Mutational analysis of an antibody Fv modelled against a KTSC domain-containing protein

Target, a KTSC domain-containing protein from Pseudomonadota: MTRLAFILALLFAAPWEEAETVDVKDRGLVDLAPFTCQDVTRSSVISRVCYDSESQRMLVQRHASYEQYCDVPKNAIGALLNAPSMGQYFNANIKAADHDGNRLYDCPST

Starting Fv, heavy and light variable domains: VH: DVQLQESGPSLVKPSQTLSLTCSVTGDSTTNDDWSWIRKFPGNRLEYMGYVEFDGDAEYNPSLKSRISITRDTSKNQYYLDLNSVTTEDTATYYCANDDGEYWGQGTLVTVSA VL: DIVLTQSPATLSVTPGNSVSLSCRASQSVRPNLHWYQQKSHESPRLLIKAASTRMSGIPSRFSGSGSGTDFTLSINSVETEDFGMYFCQQANNNQYTFGGGTKLEIK

In silico complex, binder last:
Amino acid sequence: MTRLAFILALLFAAPWEEAETVDVKDRGLVDLAPFTCQDVTRSSVISRVCYDSESQRMLVQRHASYEQYCDVPKNAIGALLNAPSMGQYFNANIKAADHDGNRLYDCPST
Amino acid sequence: DVQLQESGPSLVKPSQTLSLTCSVTGDSTTNDDWSWIRKFPGNRLEYMGYVEFDGDAEYNPSLKSRISITRDTSKNQYYLDLNSVTTEDTATYYCANDDGEYWGQGTLVTVSA
Amino acid sequence: DIVLTQSPATLSVTPGNSVSLSCRASQSVRPNLHWYQQKSHESPRLLIKAASTRMSGIPSRFSGSGSGTDFTLSINSVETEDFGMYFCQQANNNQYTFGGGTKLEIK
């Protein structure tokens, strides 16, 4: 009885899409598999937002580079994506320091 | 009206630092990200990098070892420093806001002995 | 390295006719592909961002399409003010790349 039928089934199986990995500033390569990513077309500076709700980690692509932010609540992602200016919202609410000079969502040293 | 104007030397010797200033009027440099782009002879463009609202800068990796982009909010200016220039850095240098909505006129810089 | 290849290098057109300019990337740039115009003796101007989003003040005869590796800038009913150079640009994978440009000229 022939090995051909089993081999034929493998030949018609679609390959799984390769996991996407990006180089994140001050982190190195990060696998995007746990993230939900959205391309952004209406912002001058932001081109992609990725979020992992389990770890509350946000990645943002600004121009050619990815940056990471930690402990970002899901509602901040929604507010960013719906802001009149995503760049201004991001700068003021995600990246900017509070009045004590502390950046709210900076990630701890890996 | 937002206006940008490049200023600096038109001639720089090899191995020196090329320093350019972009003066911004009609908007604050704290309200946007601000870029440098250059155009080589033969119509090739290169994006050099930008400085953010808070003074952070990002650079094209091809230039990262020798480029610096900074700003002075009190003068409403931002700057390009390109170290260790060669004749291959001869180009027209443009400053622009990040949207590409506002551009300077461009300044030709020749690198020659 | 991501290479952008623009074609044709020169495109001659009679005003009133429509044209399409091609930009092809050596690997996917998603929709993060931008189109610039530079007329003679002028600074570049951003026309289209993110493949298809027309910038404010850009005439509706300009449109962009494509995703991944194949992108098109279309100009319906070319006007005499449209002649000049057109560049595509991408910023992905820590690389900033412009295409070599297409010269749009009167036929």

Residues are numbered sequentially along each chain, without an antibody numbering scheme. Fv residues are labelled heavy or light, and all others belong to the target. All structures and effects described here are computed predictions, and none has been checked in the laboratory.

The site includes a loop from V40 to V45, a short loop at H63 and A64, the adjoining strands, and a helix bearing Q88, N91, A92 and K95. In the starting model, acidic residues of CDR-H1 and CDR-H2 pair with target K25, R62, K95 and R103. CDR-H3 reaches S44, V45 and H63, while the light chain covers D39, T41, S43 and the stretch around Q61 to S65. Each mutant is compared with its parent sequence, the best design up to that point.

Heavy Y50F leaves predicted affinity essentially unchanged. Both rings pack against target H63 from CDR-H2, so the tyrosine hydroxyl appears to add little in this background. The mutation is not retained.

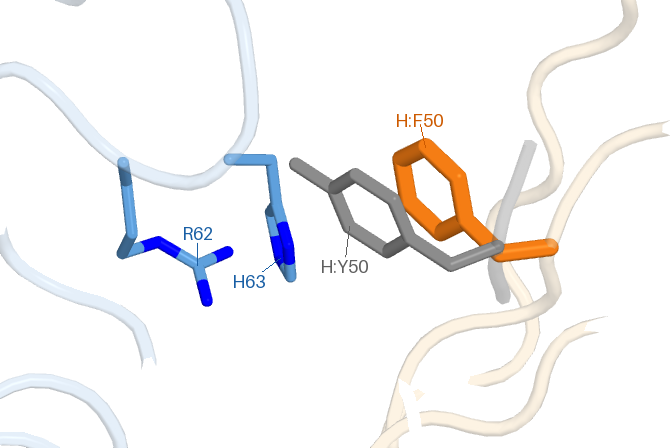
Heavy Y50F beside target R62 and H63, with the old side chain in gray, the new one in orange and target residues in blue. Only one of the repeated predictions is pictured each time, with dashes for its possible hydrogen bonds; some don't hold up in repeat predictions, and the text doesn't count them.

Light A91M also makes no appreciable difference to predicted binding. Methionine keeps the alanine's contacts with target H63 and A64 and adds a backbone hydrogen bond to Q61, but light Y96 loses its packing on H63. The larger side chain may simply trade one contact for another, and alanine stays.

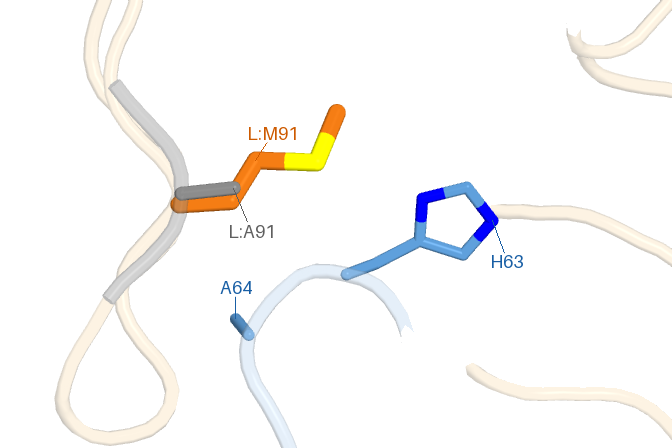
Light A91M with target H63 and A64.

Heavy D56L + D98E is expected to reduce affinity. In the parent, heavy D56 forms salt bridges with target K95 and R103, and heavy D98 lies against V45 and H63, hydrogen bonding to the histidine. Leucine removes a charge facing a basic patch, while glutamate pushes a carboxylate farther out. Either could be responsible, and the mutant yields no reliable bound structure to distinguish them. Both mutations are discarded.

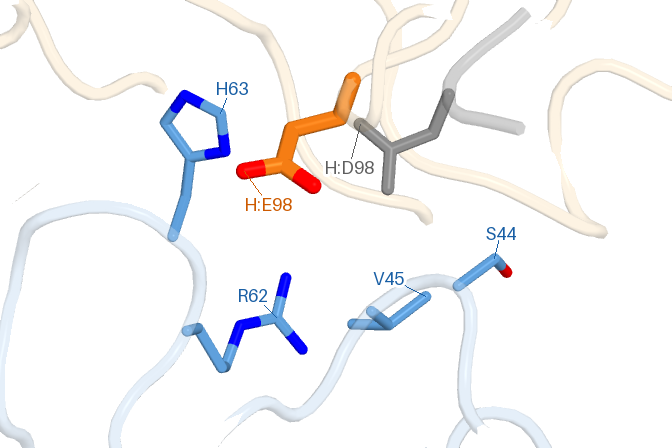
Heavy D98E near target S44, V45, R62 and H63.

With light N94F, predicted affinity holds about level. The CDR-L3 asparagine hydrogen bonds to target D23 and S65 and pairs backbone to backbone with A64, whereas phenylalanine only grazes H63 and A64. Light A91 and N92 lose contacts too, but heavy N31 now reaches Q88 and N91, and heavy D33 bonds to N91. These gains on the helix may offset the light-chain losses. The parent sequence is kept.

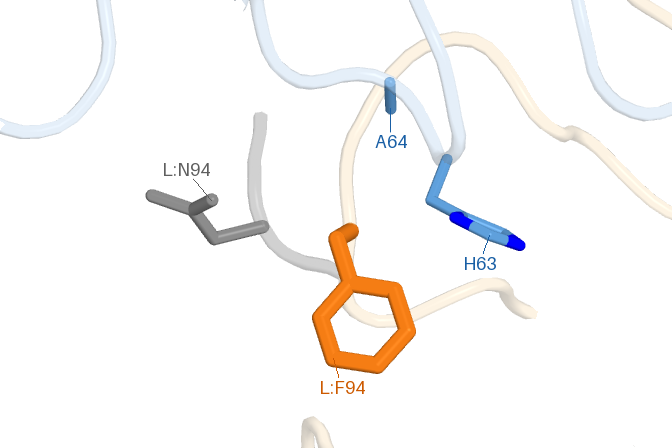
Light N94F with target H63 and A64, the old binder overlaid on the new pose.

Predicted binding is much weaker for heavy D54W + light N92K, which cannot be placed on the target with confidence. Heavy D54 normally pairs with target K95 and R103, and light N92 hydrogen bonds to Q61. The mutant replaces a small anion with a bulky neutral ring and adds a positive charge against a site already rich in basic residues. Both changes are plausible liabilities, but their shares cannot be separated, and neither is kept.

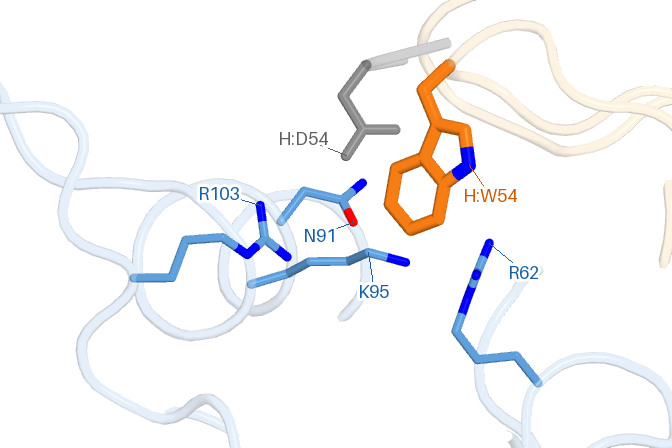
Heavy D54W among target R62, N91, K95 and R103.

Heavy D54E on its own comes out behind in the prediction, again without a dependable bound structure. Glutamate preserves the charge that pairs with target K95 and R103 and adds only one methylene group. Charge alone therefore seems insufficient, and the short reach of aspartate, or its fit to the CDR-H2 turn, probably matters. Aspartate remains.

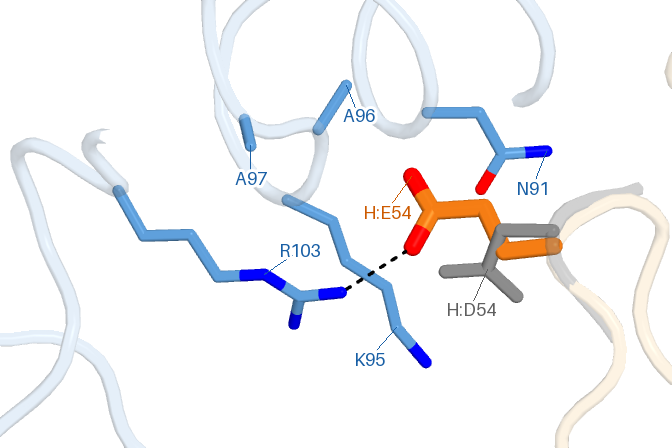
Heavy D54E near target N91, K95, A96, A97 and R103.

Predicted affinity rises with heavy W34Y. Neither aromatic residue makes a persistent contact with the target, but the neighbouring CDR-H1 residues gain some. Heavy N31 packs against target A92 and makes a backbone hydrogen bond to N91, and heavy D33 also bonds to N91. The effect is presumably indirect, with the smaller ring letting the loop settle against the helix. This mutant becomes the parent sequence.

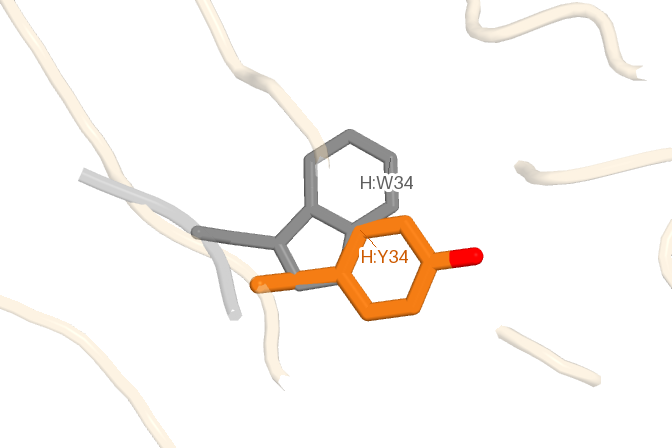
Heavy W34Y, with no target residue close enough to be drawn.

Heavy Y50I is about neutral for predicted affinity. In the new parent, the tyrosine both packs against target H63 and hydrogen bonds to it. Isoleucine keeps only the packing, and heavy E58 comes close to the similarly charged target E67. Taken with Y50F, this suggests that a hydrophobic contact is enough here, with or without a ring or hydroxyl. Tyrosine is left in place.

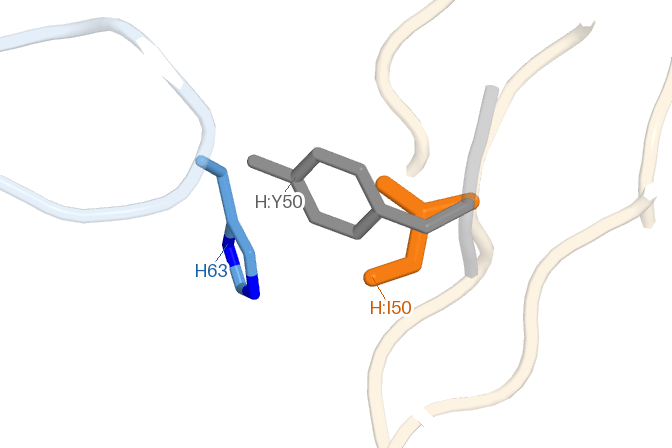
Heavy Y50I against target H63.

Predicted affinity falls with heavy D33V. Aspartate provides a salt bridge to target R62 and a hydrogen bond to N91, while valine can form neither and touches V45 instead. Heavy N31 loses its hold on N91 and A92, and heavy Y50 its bond to H63. New contacts with S43, S44 and D23 apparently fail to compensate, which suggests that the aspartate helps anchor CDR-H1 on the helix. The mutation is dropped.

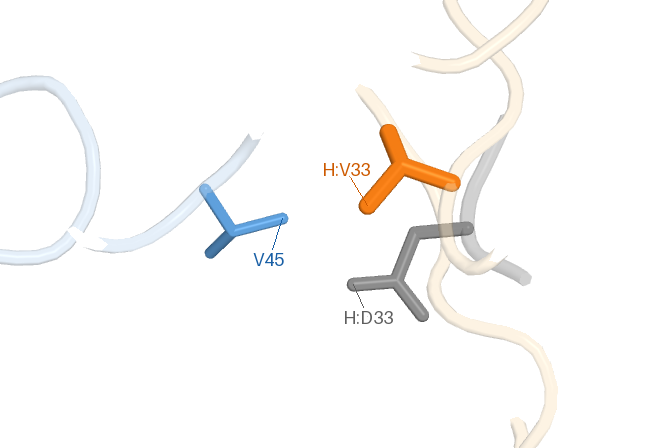
Heavy D33V with target V45, the old binder superimposed on the new pose.

Heavy D99E is expected to enhance affinity. The CDR-H3 aspartate contributes only a backbone hydrogen bond to target S44. Glutamate retains it, adds hydrogen bonds to the S43 and S44 side chains and the S44 backbone, and packs against S43 and V45. The extra methylene probably brings the carboxylate within reach of this serine-rich loop, whose hydroxyls are good partners for it. D99E joins W34Y in the parent sequence.

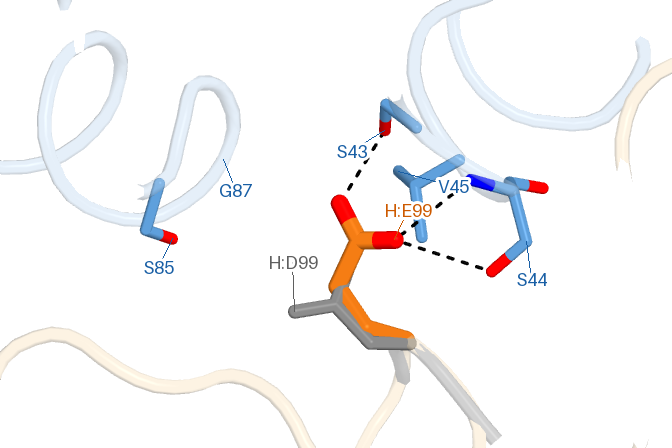
Heavy D99E with target S43, S44, V45, S85 and G87.

Light N92Y gives weaker predicted binding. The asparagine's hydrogen bond to target Q61 disappears, and tyrosine merely brushes A64. Elsewhere, light P31 loses its packing on D39 and heavy E52 on K95, although new polar contacts form with E20, S47 and Q88. With changes this scattered the cause is uncertain, but a compact amide may suit the position better than a large side chain. Asparagine is retained.

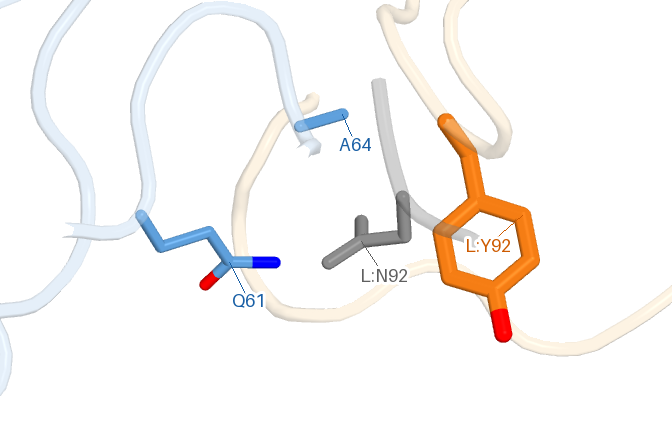
Light N92Y beside target Q61 and A64.

For light N32T, the prediction barely moves. Asparagine and threonine both rest against target S47 from CDR-L1, so either small polar residue seems adequate. The mutation is not adopted.

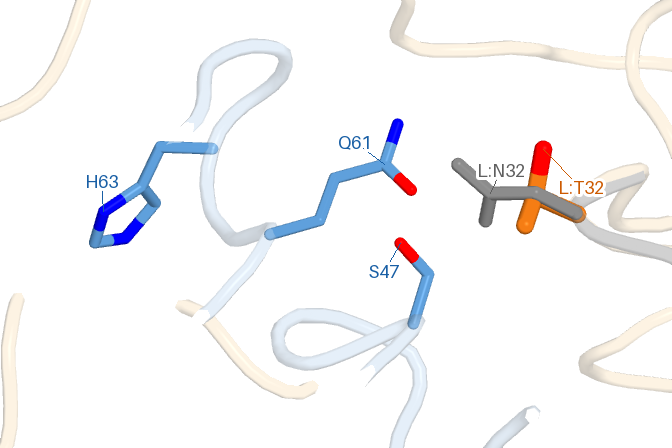
Light N32T near target S47, Q61 and H63.

Heavy N31I + D98V comes out ahead in the prediction. Isoleucine keeps the asparagine's packing on target Q88 and A92 and its backbone bond to N91, and adds packing on N91. Valine stays against V45 but gives up the aspartate's contacts with H63. That histidine now takes a hydrogen bond from light Y96 and a backbone pairing with light N94, while light N32 bonds to S47. Heavy E52 loses its packing on K95 but escapes the like charge of E67, and light P31 leaves D39.

Branched hydrophobic side chains plausibly suit both the helix face and V45, and removing the aspartate may free H63 for the light chain. Neither mutation is examined alone, so the gain belongs to the pair. Both enter the parent sequence.

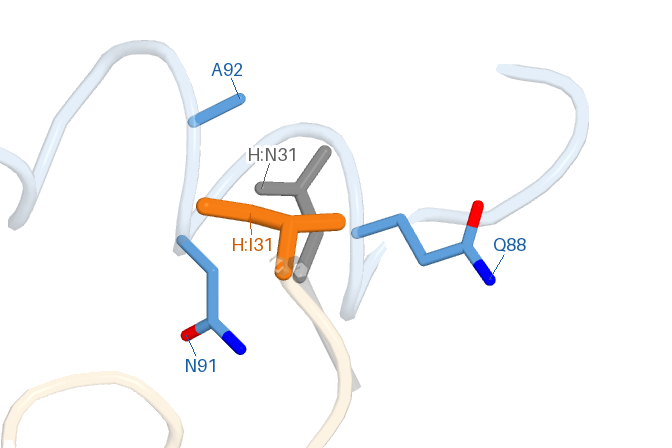
Heavy N31I against target Q88, N91 and A92.

Light N94F, repeated on this parent, lowers predicted affinity. Phenylalanine again makes only marginal contact with target H63 and A64. The backbone pairing with H63 is lost, as are the hydrogen bonds from light Y96 to H63 and light N32 to S47. Heavy V98 gains packing on H63, but heavy E52 is back near E67. The earlier neutral result came with new CDR-H1 contacts on the helix; that loop is already engaged here, which may leave little to offset the losses. The mutation is rejected.

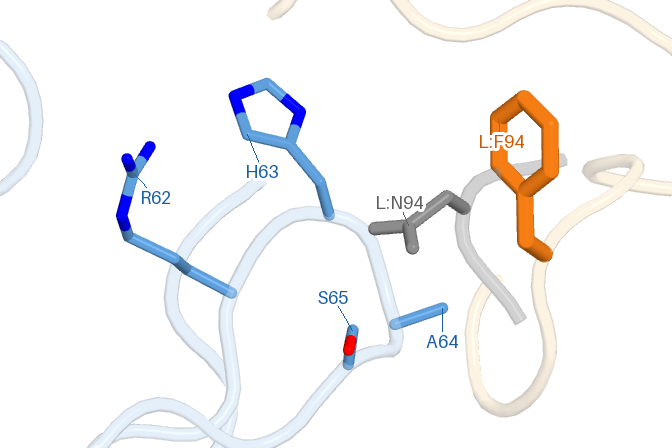
Light N94F with target R62, H63, A64 and S65.

Light Y96A is also expected to reduce affinity. Tyrosine packs against target H63 and hydrogen bonds to it, whereas alanine is too short to keep any lasting contact. The bonds from light N94 to H63 and light N32 to S47 vanish as well. Heavy D33 regains a salt bridge to R62 and heavy V98 touches H63, evidently without making up the difference. The tyrosine probably helps seat the light chain on this loop, and it stays.

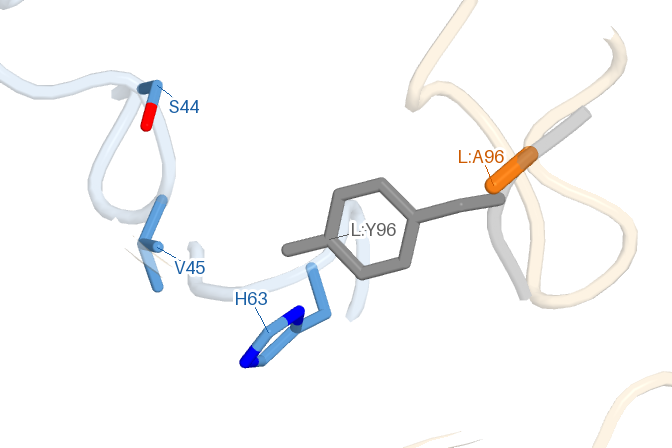
Light Y96A near target S44, V45 and H63.

Light N93K has no clear effect on predicted binding. Both residues engage target A64 through a backbone-to-backbone hydrogen bond, which may explain why the side chain matters little. A new bond from light N94 to S65 brings no evident benefit, and the parent sequence stands.

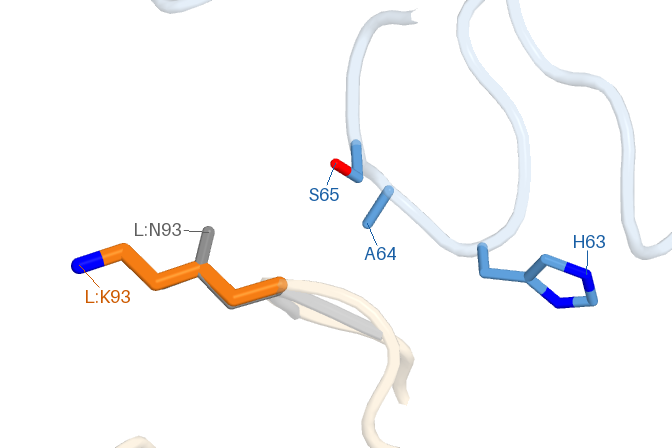
Light N93K with target H63, A64 and S65.

The best design overall carries heavy N31I + W34Y + D98V + D99E with the original light chain. Its predicted binding is much stronger than that of the starting Fv, and its interface is modelled with confidence.

Final Fv: VH: DVQLQESGPSLVKPSQTLSLTCSVTGDSTTIDDYSWIRKFPGNRLEYMGYVEFDGDAEYNPSLKSRISITRDTSKNQYYLDLNSVTTEDTATYYCANVEGEYWGQGTLVTVSA VL: DIVLTQSPATLSVTPGNSVSLSCRASQSVRPNLHWYQQKSHESPRLLIKAASTRMSGIPSRFSGSGSGTDFTLSINSVETEDFGMYFCQQANNNQYTFGGGTKLEIK

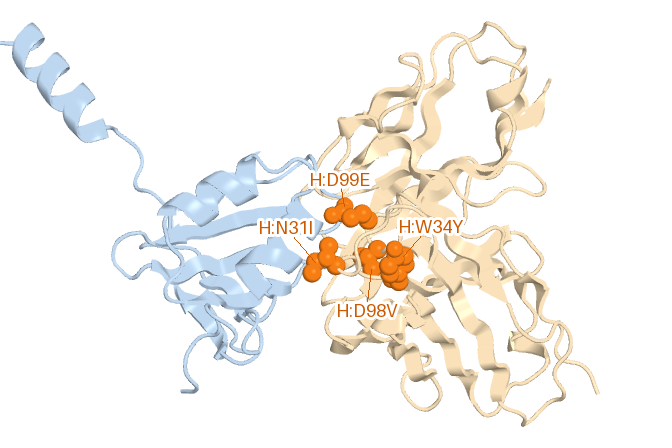
The final complex, with the target in pale blue, the Fv in pale orange and side chains that differ from the start as orange spheres.

For this target, the predictions favor an acidic CDR-H2 facing the basic residues: heavy E52 at R62 and K95, heavy D54 at K95 and R103, heavy D56 at K95, and heavy E58 at K25. On the helix they favor heavy D33 bonded to N91, with tyrosine over tryptophan at heavy 34. The serine loop is best met by glutamate at heavy 99. Branched hydrophobic residues at heavy 31 and 98, facing the helix and V45 respectively, are favored as a pair. Target H63 is best served by light Y96 and the backbone of light N94, with hydrophobic packing from heavy 50.

Heavy 50 and light 32, 91 and 93 tolerate the substitutions tried. The predictions argue against lengthening heavy D54, replacing heavy D33 with valine, truncating light Y96, or placing an aromatic ring at light 92 or, once CDR-H1 is engaged, at light 94. Removing acidic residues from CDR-H2 also looks risky, although that evidence comes only from double mutants.